Mutating a nanobody against the BolA-like protein of Cafeteria roenbergensis

The starting design was a 116-residue nanobody that sat across a helical patch and the neighbouring strands of its target, the BolA-like protein from Cafeteria roenbergensis. Every structure and every effect on binding described here was predicted by computation, and none was measured.

Target sequence: MAAAGEEAYTEASIRAALKAKLSPSRLAVVDNSGGCGLSFVMLIVSDGFSGELPLKRQRKVHEALGEEAMAAIHAVEIQALTEAQFQKRHGEGKFPPALIAALQPPLA

Starting nanobody: QVQLVESGGGLVRTGGSLRLSCAASGSELGRGQYKWYRQAPGLQREWIATILPDGPIFYASSVEGRFTGSRENEETVYLYLNNLEPEDTAVYYCEVYDERTKEQYWGQGTQVTVSS

The predicted pose of the binder on its target:
């Protein structure tokens, strides 16, 4: 787990930061380091990404996380999609079940 | 098991340039996210750059415009240090995260010393 004096990041704290900065229509954040806060997989759905290349979307997400999080977290795996892109990939079964289960709001 | 080795550090004058290399050996990596950090004596480790497997590269604001990262292949990345100043003196480390295995690896670092 985190050593003494290190800042710990959680699924909840990361979700809050992303919601505040990106206002996504769907959001999933999963700690894939056994609850240690060292690496996360995230799915961020927003039509604010429309017309933006992957580099710009990645930049927006990293800016929303901030340099302090970038310094502390070993890795983030990010899918930043529009609603249409999300629906297509979901229909193709492209997301791990754990990531879908973590979506907020939950799927109907 | 993967081992990372940084190289290319050395002593340079203010305004000089260096190219650092990070080479992975051992097991093959799947899709690696590479990061560069640096740490000066007595200071906390500072994130410098992130190099994603699909090509996007992100920089800390303190080095943007002066440092450039690149990826040669899945096992080799570089960090070009330009317009070096004494405050850039540090041990520079690379770290890789393998997206397939979820394993992380880092090297022992390479010393960069910038003289006035």
């Amino acid at each position: 787990m985190a050593a003494a004096g290190e800042e710990a990041y959680t699924e909840a704290s990361i979700r809050a930061a992303l919601k505040a900065k990106l206002s996504p229509s769907r959001l999933a954040v999963v700690d894939n380091s056994g609850g240690c806060g060292l690496s996360f997989v995230m799915l961020i759905v927003s039509d604010g990404f429309s017309g933006e290349l992957p580099l710009k979307r990645q930049r927006k997400v990293h800016e929303a996380l901030g340099e302090e999080a970038m310094a502390a977290i070993h890795a983030v795996e990010i899918q930043a999609l529009t609603e249409a892109q999300f629906q297509k990939r979901h229909g193709e079964g492209k997301f791990p079940p754990a990531l879908i289960a973590a979506l907020q709001p939950p799927l109907a | 098991q993967v081992q990372l080795v940084e190289s290319g550090g050395g002593l340079v004058r203010t305004g000089g340039s260096l190219r650092l290399s990070c080479a992975a050996s051992g097991s093959e990596l799947g899709r690696g996210q590479y990061k560069w950090y640096r740490q000066a004596p007595g200071l906390q480790r500072e994130w410098i750059a992130t190099i994603l497997p699909d090509g996007p590269i992100f920089y800390a604001s303190s080095v943007e415009g002066r440092f450039t990262g690149s990826r040669e292949n899945e096992e080799t990345v570089y960090l070009y240090l330009n317009n070096l100043e004494p405050e850039d003196t540090a041990v520079y480390y690379c770290e890789v995260y393998d997206e397939r295995t979820k394993e992380q690896y880092w090297g022992q670092g390479t010393q960069v010393t910038v003289s006035s």

Residues are numbered sequentially along each chain, without an antibody numbering scheme. On the helical side, the nanobody's CDR2 loop placed Pro56 against target Leu55, and Phe58 against target Gln58, Arg59 and His62. In the framework, Trp47 rested on the target's Glu67, Met70 and Ala71, while Ser61 hydrogen-bonded to that same glutamate. CDR1 reached the target's backbone, with Gln33 bonding to Val76 and Lys35 to Met70 and Ile73.

CDR3 covered the strands. Its Glu95 and Gln104 met target His74, and its Tyr97, Glu99 and Lys102 gathered around target Glu77. Each mutant was built from the best design so far and compared with it.

The first mutant combined L52I and K102M, and the modelled interaction got weaker. Nanobody Leu52, in CDR2, had only grazed target Gln58, whereas Lys102 had formed a salt bridge with target Glu77. Methionine has a similar reach to lysine but no charge, so losing that bridge was a plausible cause. The mutant had no reliable placement on the target, however, and the effects of the two mutations could not be separated.

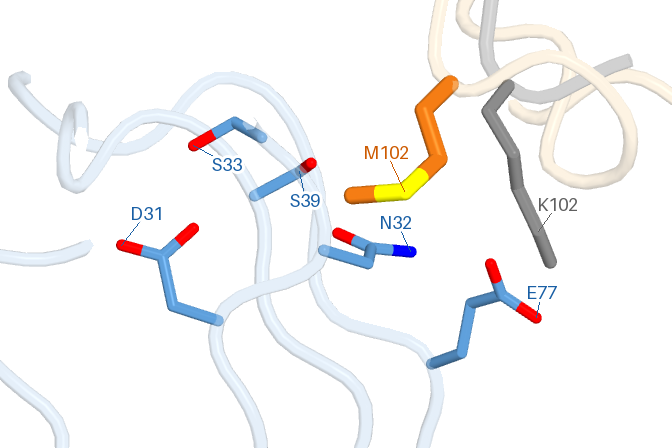
K102M overlaid on the earlier design's pose, with the old side chain in gray, the new one in orange, and target Asp31, Asn32, Ser33, Ser39 and Glu77 in blue. Throughout, dashed lines are the polar contacts of just the one model drawn; only those that persist from model to model count as bonds in the text.

K35R, in CDR1, weakened the predicted interaction. The nanobody's lysine had donated hydrogen bonds to the backbone of target Met70 and Ile73 and leaned on His74. Arginine keeps the positive charge but ends in a broader, flat group with different bonding geometry. Its position was too uncertain to show why this conservative exchange did poorly in this design.

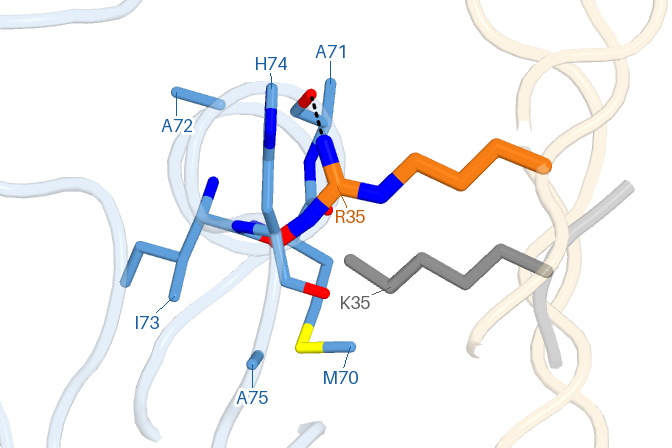
K35R beside the target stretch from Met70 to Ala75.

With L52K, the modelled interaction became weaker. The nanobody's leucine had made only marginal contact with target Gln58, so little direct packing was at stake. Lysine may have brought a charge into a spot that could not compensate it, or disturbed CDR2, but no dependable arrangement emerged to support either idea.

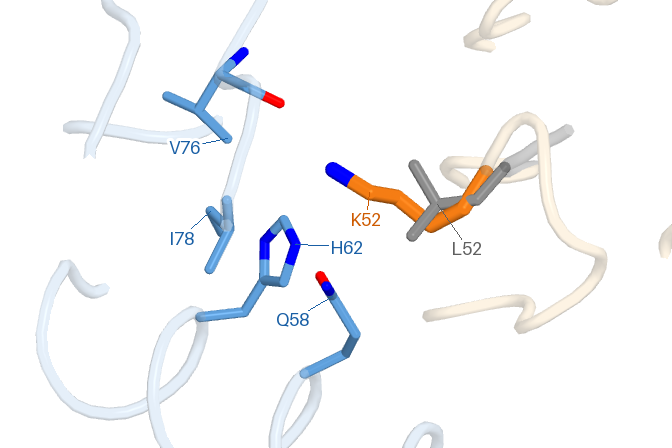
L52K superimposed on the earlier pose, with target Gln58, His62, Val76 and Ile78.

E95Q and Y97T were made together in CDR3 and gave a weaker computed interaction. Nanobody Glu95 had hydrogen-bonded to target His74 and pressed against it. Tyr97 had bonded to the target's Asn32 and Glu77 while lying over Ser39, Ala75 and Glu77. Glutamine keeps the shape of glutamate without its charge, and threonine is far too short to put a hydroxyl where tyrosine does. Either could have mattered, and the mutant's docking was unresolved.

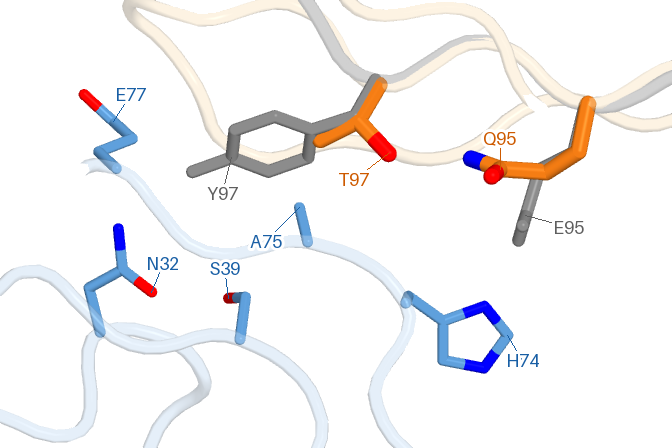
E95Q and Y97T placed on the earlier pose, near target Asn32, Ser39, His74, Ala75 and Glu77.

The next mutation, E99P, left the modelled interaction weaker. Nanobody Glu99 had touched target Glu77, bringing negative charges close together, and removing one might have been expected to help. But proline also restricts the backbone and lacks an amide hydrogen, so it may have distorted the CDR3 loop that carried Tyr97 and Lys102. With no trustworthy pose, this remained a conjecture.

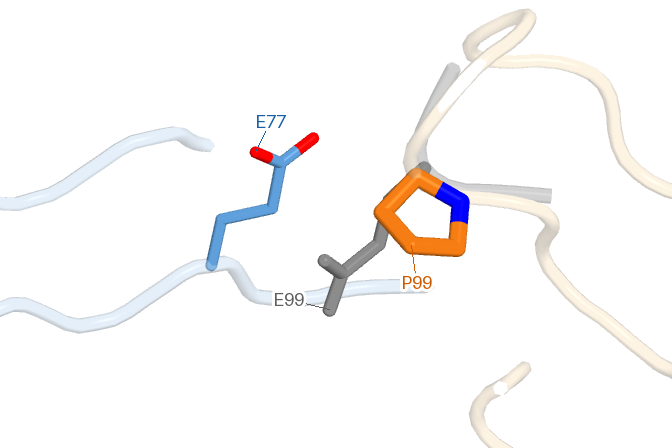
E99P and target Glu77.

Q104F made the modelled interaction much stronger. At this CDR3 position, glutamine had rested against target His74 alone. Phenylalanine kept that contact and extended it to target Ala75. A flat, nonpolar ring can cover a histidine and an alanine methyl group more fully than a flexible amide can, and it costs less to remove from water, which probably explained the gain. This mutant became the best design so far.

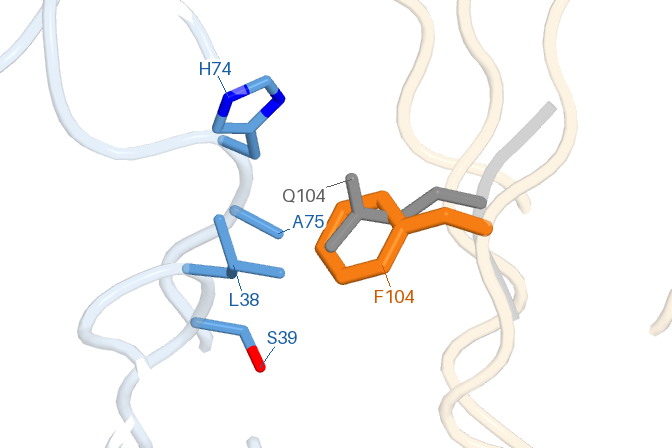
Q104F with target Leu38, Ser39, His74 and Ala75.

After Y97S, the predicted interaction was far weaker, and the nanobody had no well-defined position. Its Tyr97 had done two jobs, packing on the target's Ser39, Ala75 and Glu77 and hydrogen-bonding to Asn32 and Glu77. Serine retains a hydroxyl but has neither the ring nor the reach. Because this mutation stood alone, it showed that the tyrosine mattered in the model, and it made Y97T a likely contributor to the earlier paired result.

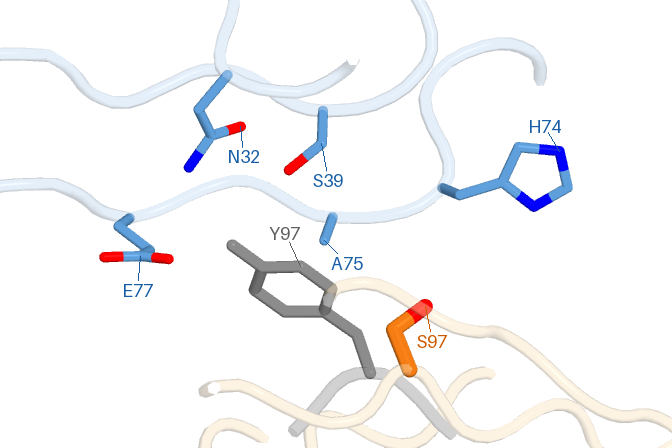
Y97S among target Asn32, Ser39, His74, Ala75 and Glu77.

P56L, in CDR2, strengthened the computed interaction. The nanobody's proline had touched only target Leu55, while leucine also reached the target's Gln58 and Arg59. Those polar residues have hydrocarbon stems, so a longer nonpolar side chain could plausibly pack along them as well as against Leu55. Nanobody Phe58 lost its own contact with target Arg59, but the net change was favorable, and Leu56 joined Phe104 in the best design so far.

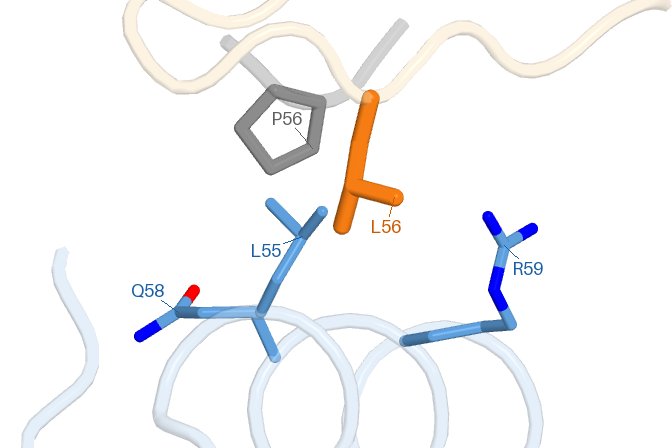
P56L against target Leu55, Gln58 and Arg59.

K102M was then tried alone, and the modelled interaction weakened sharply. The nanobody gave up its salt bridge to target Glu77, and no convincing pose was found. Lys102 may also have offset the repulsion between nanobody Glu99 and that target glutamate, something neutral methionine could not do. The result suggested that K102M could have accounted for the first mutant's decline without any contribution from L52I.

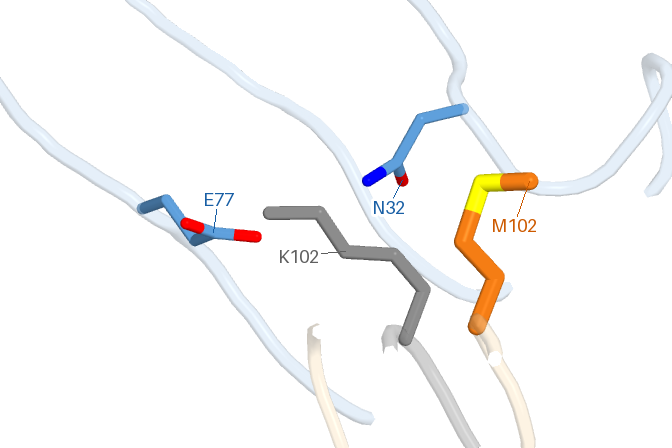
K102M set onto the earlier pose, beside target Asn32 and Glu77.

F58W produced a much weaker predicted interaction. In the best design so far, nanobody Phe58 lay against the target's His62 and Met70 on the helical patch. Tryptophan is also aromatic, but it is larger and carries a polar NH group. The site may have been suited to a compact, wholly nonpolar ring, although the mutant's placement was too doubtful to reveal any clash.

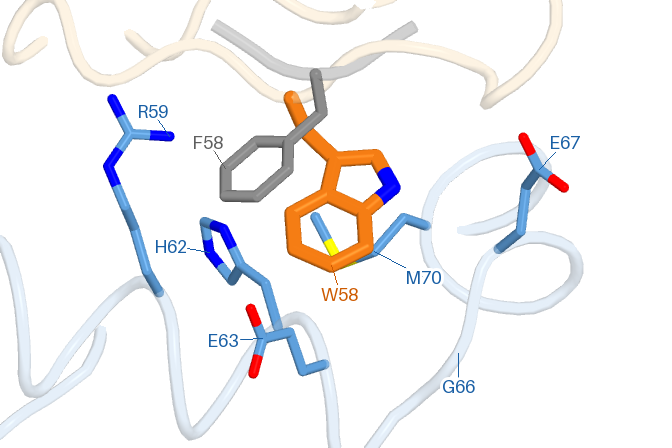
F58W with target Arg59, His62, Glu63, Gly66, Glu67 and Met70.

When Q33F was paired with L52K, the modelled interaction became far weaker. Nanobody Gln33 had hydrogen-bonded to the backbone of target Val76, a bond that a phenylalanine side chain cannot make. Leu52 by now packed against target His62, so lysine also replaced a nonpolar contact. The complex could not be placed with any certainty, and since L52K had already done poorly alone, the loss could not be assigned to Q33F.

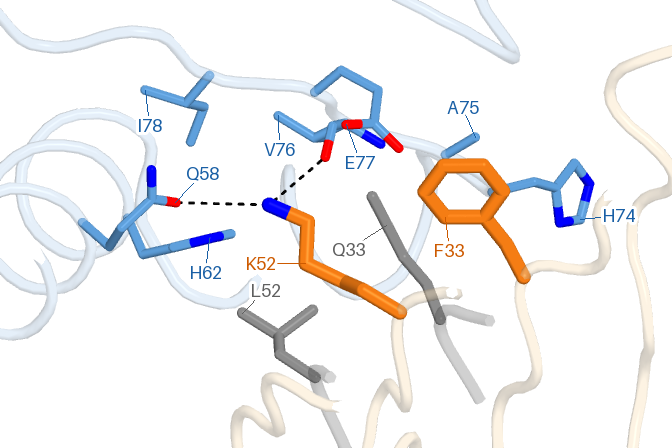
Q33F and L52K with target Gln58, His62, His74, Ala75, Val76, Glu77 and Ile78.

K35R together with D54E gave a stronger modelled interaction. Nanobody Arg35 kept the lysine's bonds to the backbone of target Met70 and Ile73 and its contact with His74, and added a bond to the backbone of Ala71. Arginine's several donors suit such a cluster of carbonyl oxygens. In CDR2, Asp54 had rested on target Leu55, whereas Glu54 hardly reached it. Elsewhere, nanobody Tyr37 gained a hydrogen bond to target His74, Phe58 recovered its contact with target Arg59, and Leu52 came away from target His62.

Both mutations were carried forward, though neither could be credited alone. K35R by itself had weakened the predicted interaction in the starting design, so its different fate here may have depended on Glu54, on the newly present Leu56 and Phe104, or on their combination.

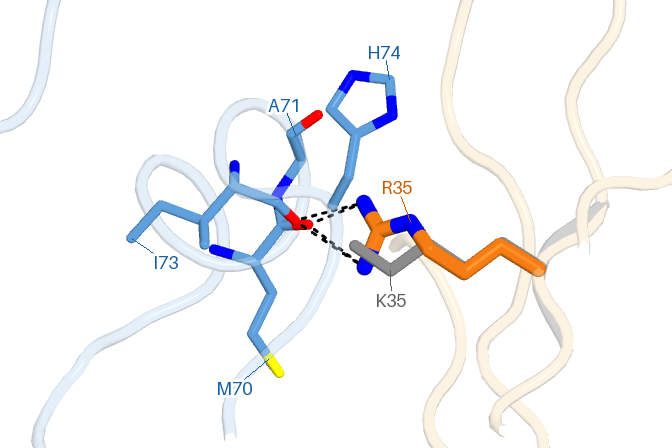
K35R with target Met70, Ala71, Ile73 and His74.

The pair F58Y and Y97W greatly weakened the computed interaction. Nanobody Phe58 had been packing on the target's Arg59, His62 and Met70, and tyrosine added a hydroxyl to that ring. At nanobody position 97, tryptophan supplied more bulk but removed the hydroxyl suited to bonding with target Asn32 and Glu77. Keeping both positions aromatic was evidently not enough, though the unsettled pose left open which mutation cost more.

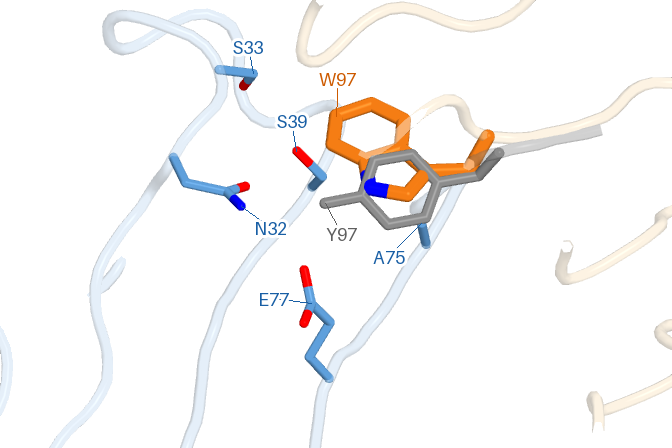
Y97W overlaid on the earlier pose, with target Asn32, Ser33, Ser39, Ala75 and Glu77.

With Q33M and E99R, the modelled interaction was much weaker. Methionine could not reproduce the bond from nanobody Gln33 to the backbone of target Val76. Arginine at nanobody position 99 might in principle have turned repulsion from target Glu77 into attraction, but no credible pose showed this. Any benefit may have been masked by Q33M, or arginine may itself have been unsuitable so near the nanobody's Lys102.

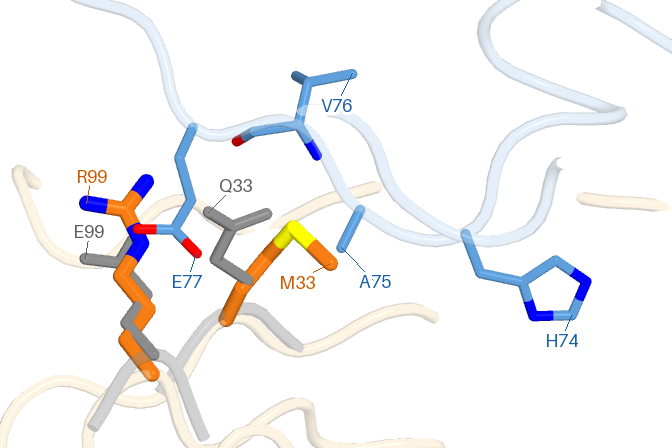
Q33M and E99R superimposed on the earlier pose, along target His74, Ala75, Val76 and Glu77.

F58Y on its own made the predicted interaction far weaker. The nanobody's tyrosine still lay against target His62 and Met70 but lost the phenylalanine's contact with Arg59, and its hydroxyl found no hydrogen bond to the target. Nanobody Gln33 newly touched target Ala75, and Leu52 returned to target His62. These modest shifts did not fully explain so large a drop. Together with F58W, the result suggested little tolerance for extra size or polarity on this ring.

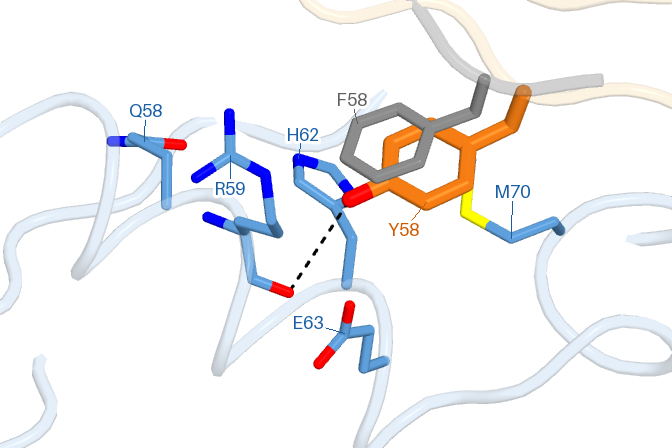
F58Y with target Gln58, Arg59, His62, Glu63 and Met70.

L56R led to a much weaker modelled interaction, with no clear docking arrangement. Nanobody Leu56 had packed on the target's Leu55, Gln58 and Arg59. Arginine replaced its branched, nonpolar end with a positive charge near a target segment already rich in lysine and arginine. Repulsion and poorer packing were both reasonable explanations, consistent with the earlier gain from leucine.

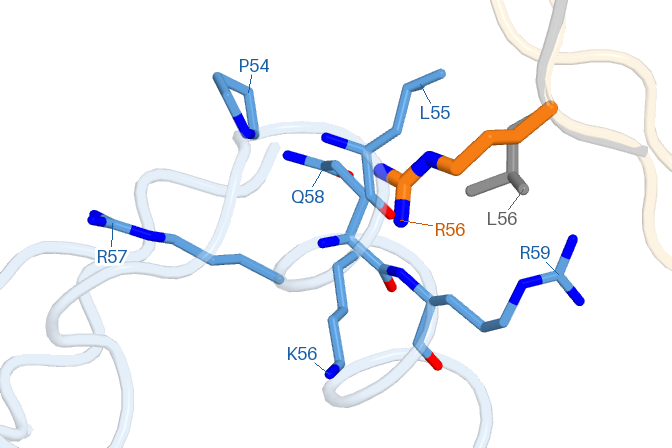
L56R placed on the earlier pose, beside the target stretch from Pro54 to Arg59.

The best design overall carried K35R, D54E, P56L and Q104F. Its modelled interaction was much stronger than that of the starting design, and its interface was predicted with confidence. In this complex, nanobody Phe104 lay against the target's Leu38 and Ser39 as well as His74 and Ala75, and framework Trp106 also touched target His74.

Final nanobody: QVQLVESGGGLVRTGGSLRLSCAASGSELGRGQYRWYRQAPGLQREWIATILPEGLIFYASSVEGRFTGSRENEETVYLYLNNLEPEDTAVYYCEVYDERTKEFYWGQGTQVTVSS

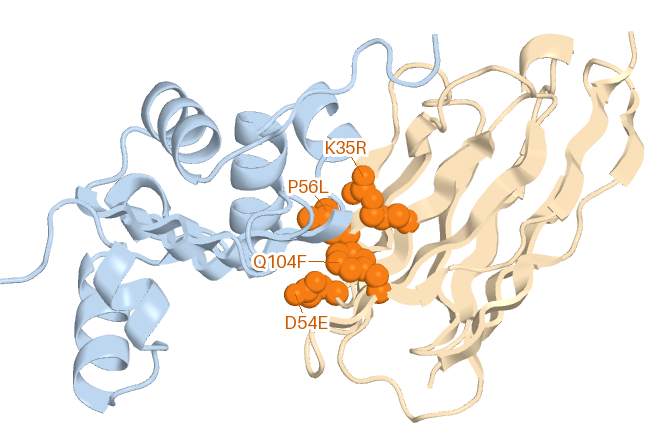
The whole final complex, with the target in pale blue, the nanobody in pale orange, and side chains that differ from the start as orange spheres.

For this target, the predictions favored well-fitted nonpolar side chains in two places. On the strands, they favored phenylalanine at nanobody position 104, covering target His74 and Ala75. On the helical patch, they favored leucine at nanobody position 56 against target Leu55, Gln58 and Arg59, with Phe58 kept against target Arg59, His62 and Met70. The framework contacts from Trp47 and Ser61 remained in place but were never tested by mutation.

Around target Glu77, the predictions favored keeping the ring and hydroxyl of nanobody Tyr97 and the positive charge of Lys102. The target backbone from Met70 to Val76 was met by hydrogen-bonding side chains at nanobody positions 33 and 35, with arginine at 35 favored only alongside Glu54, Leu56 and Phe104. Nanobody Gln33 and Glu95 seemed worth keeping, though they were changed only in pairs. The predictions argued against lysine at nanobody position 52, arginine at 56, a larger or more polar ring at 58, a small residue at 97, proline at 99 and loss of the charge at 102.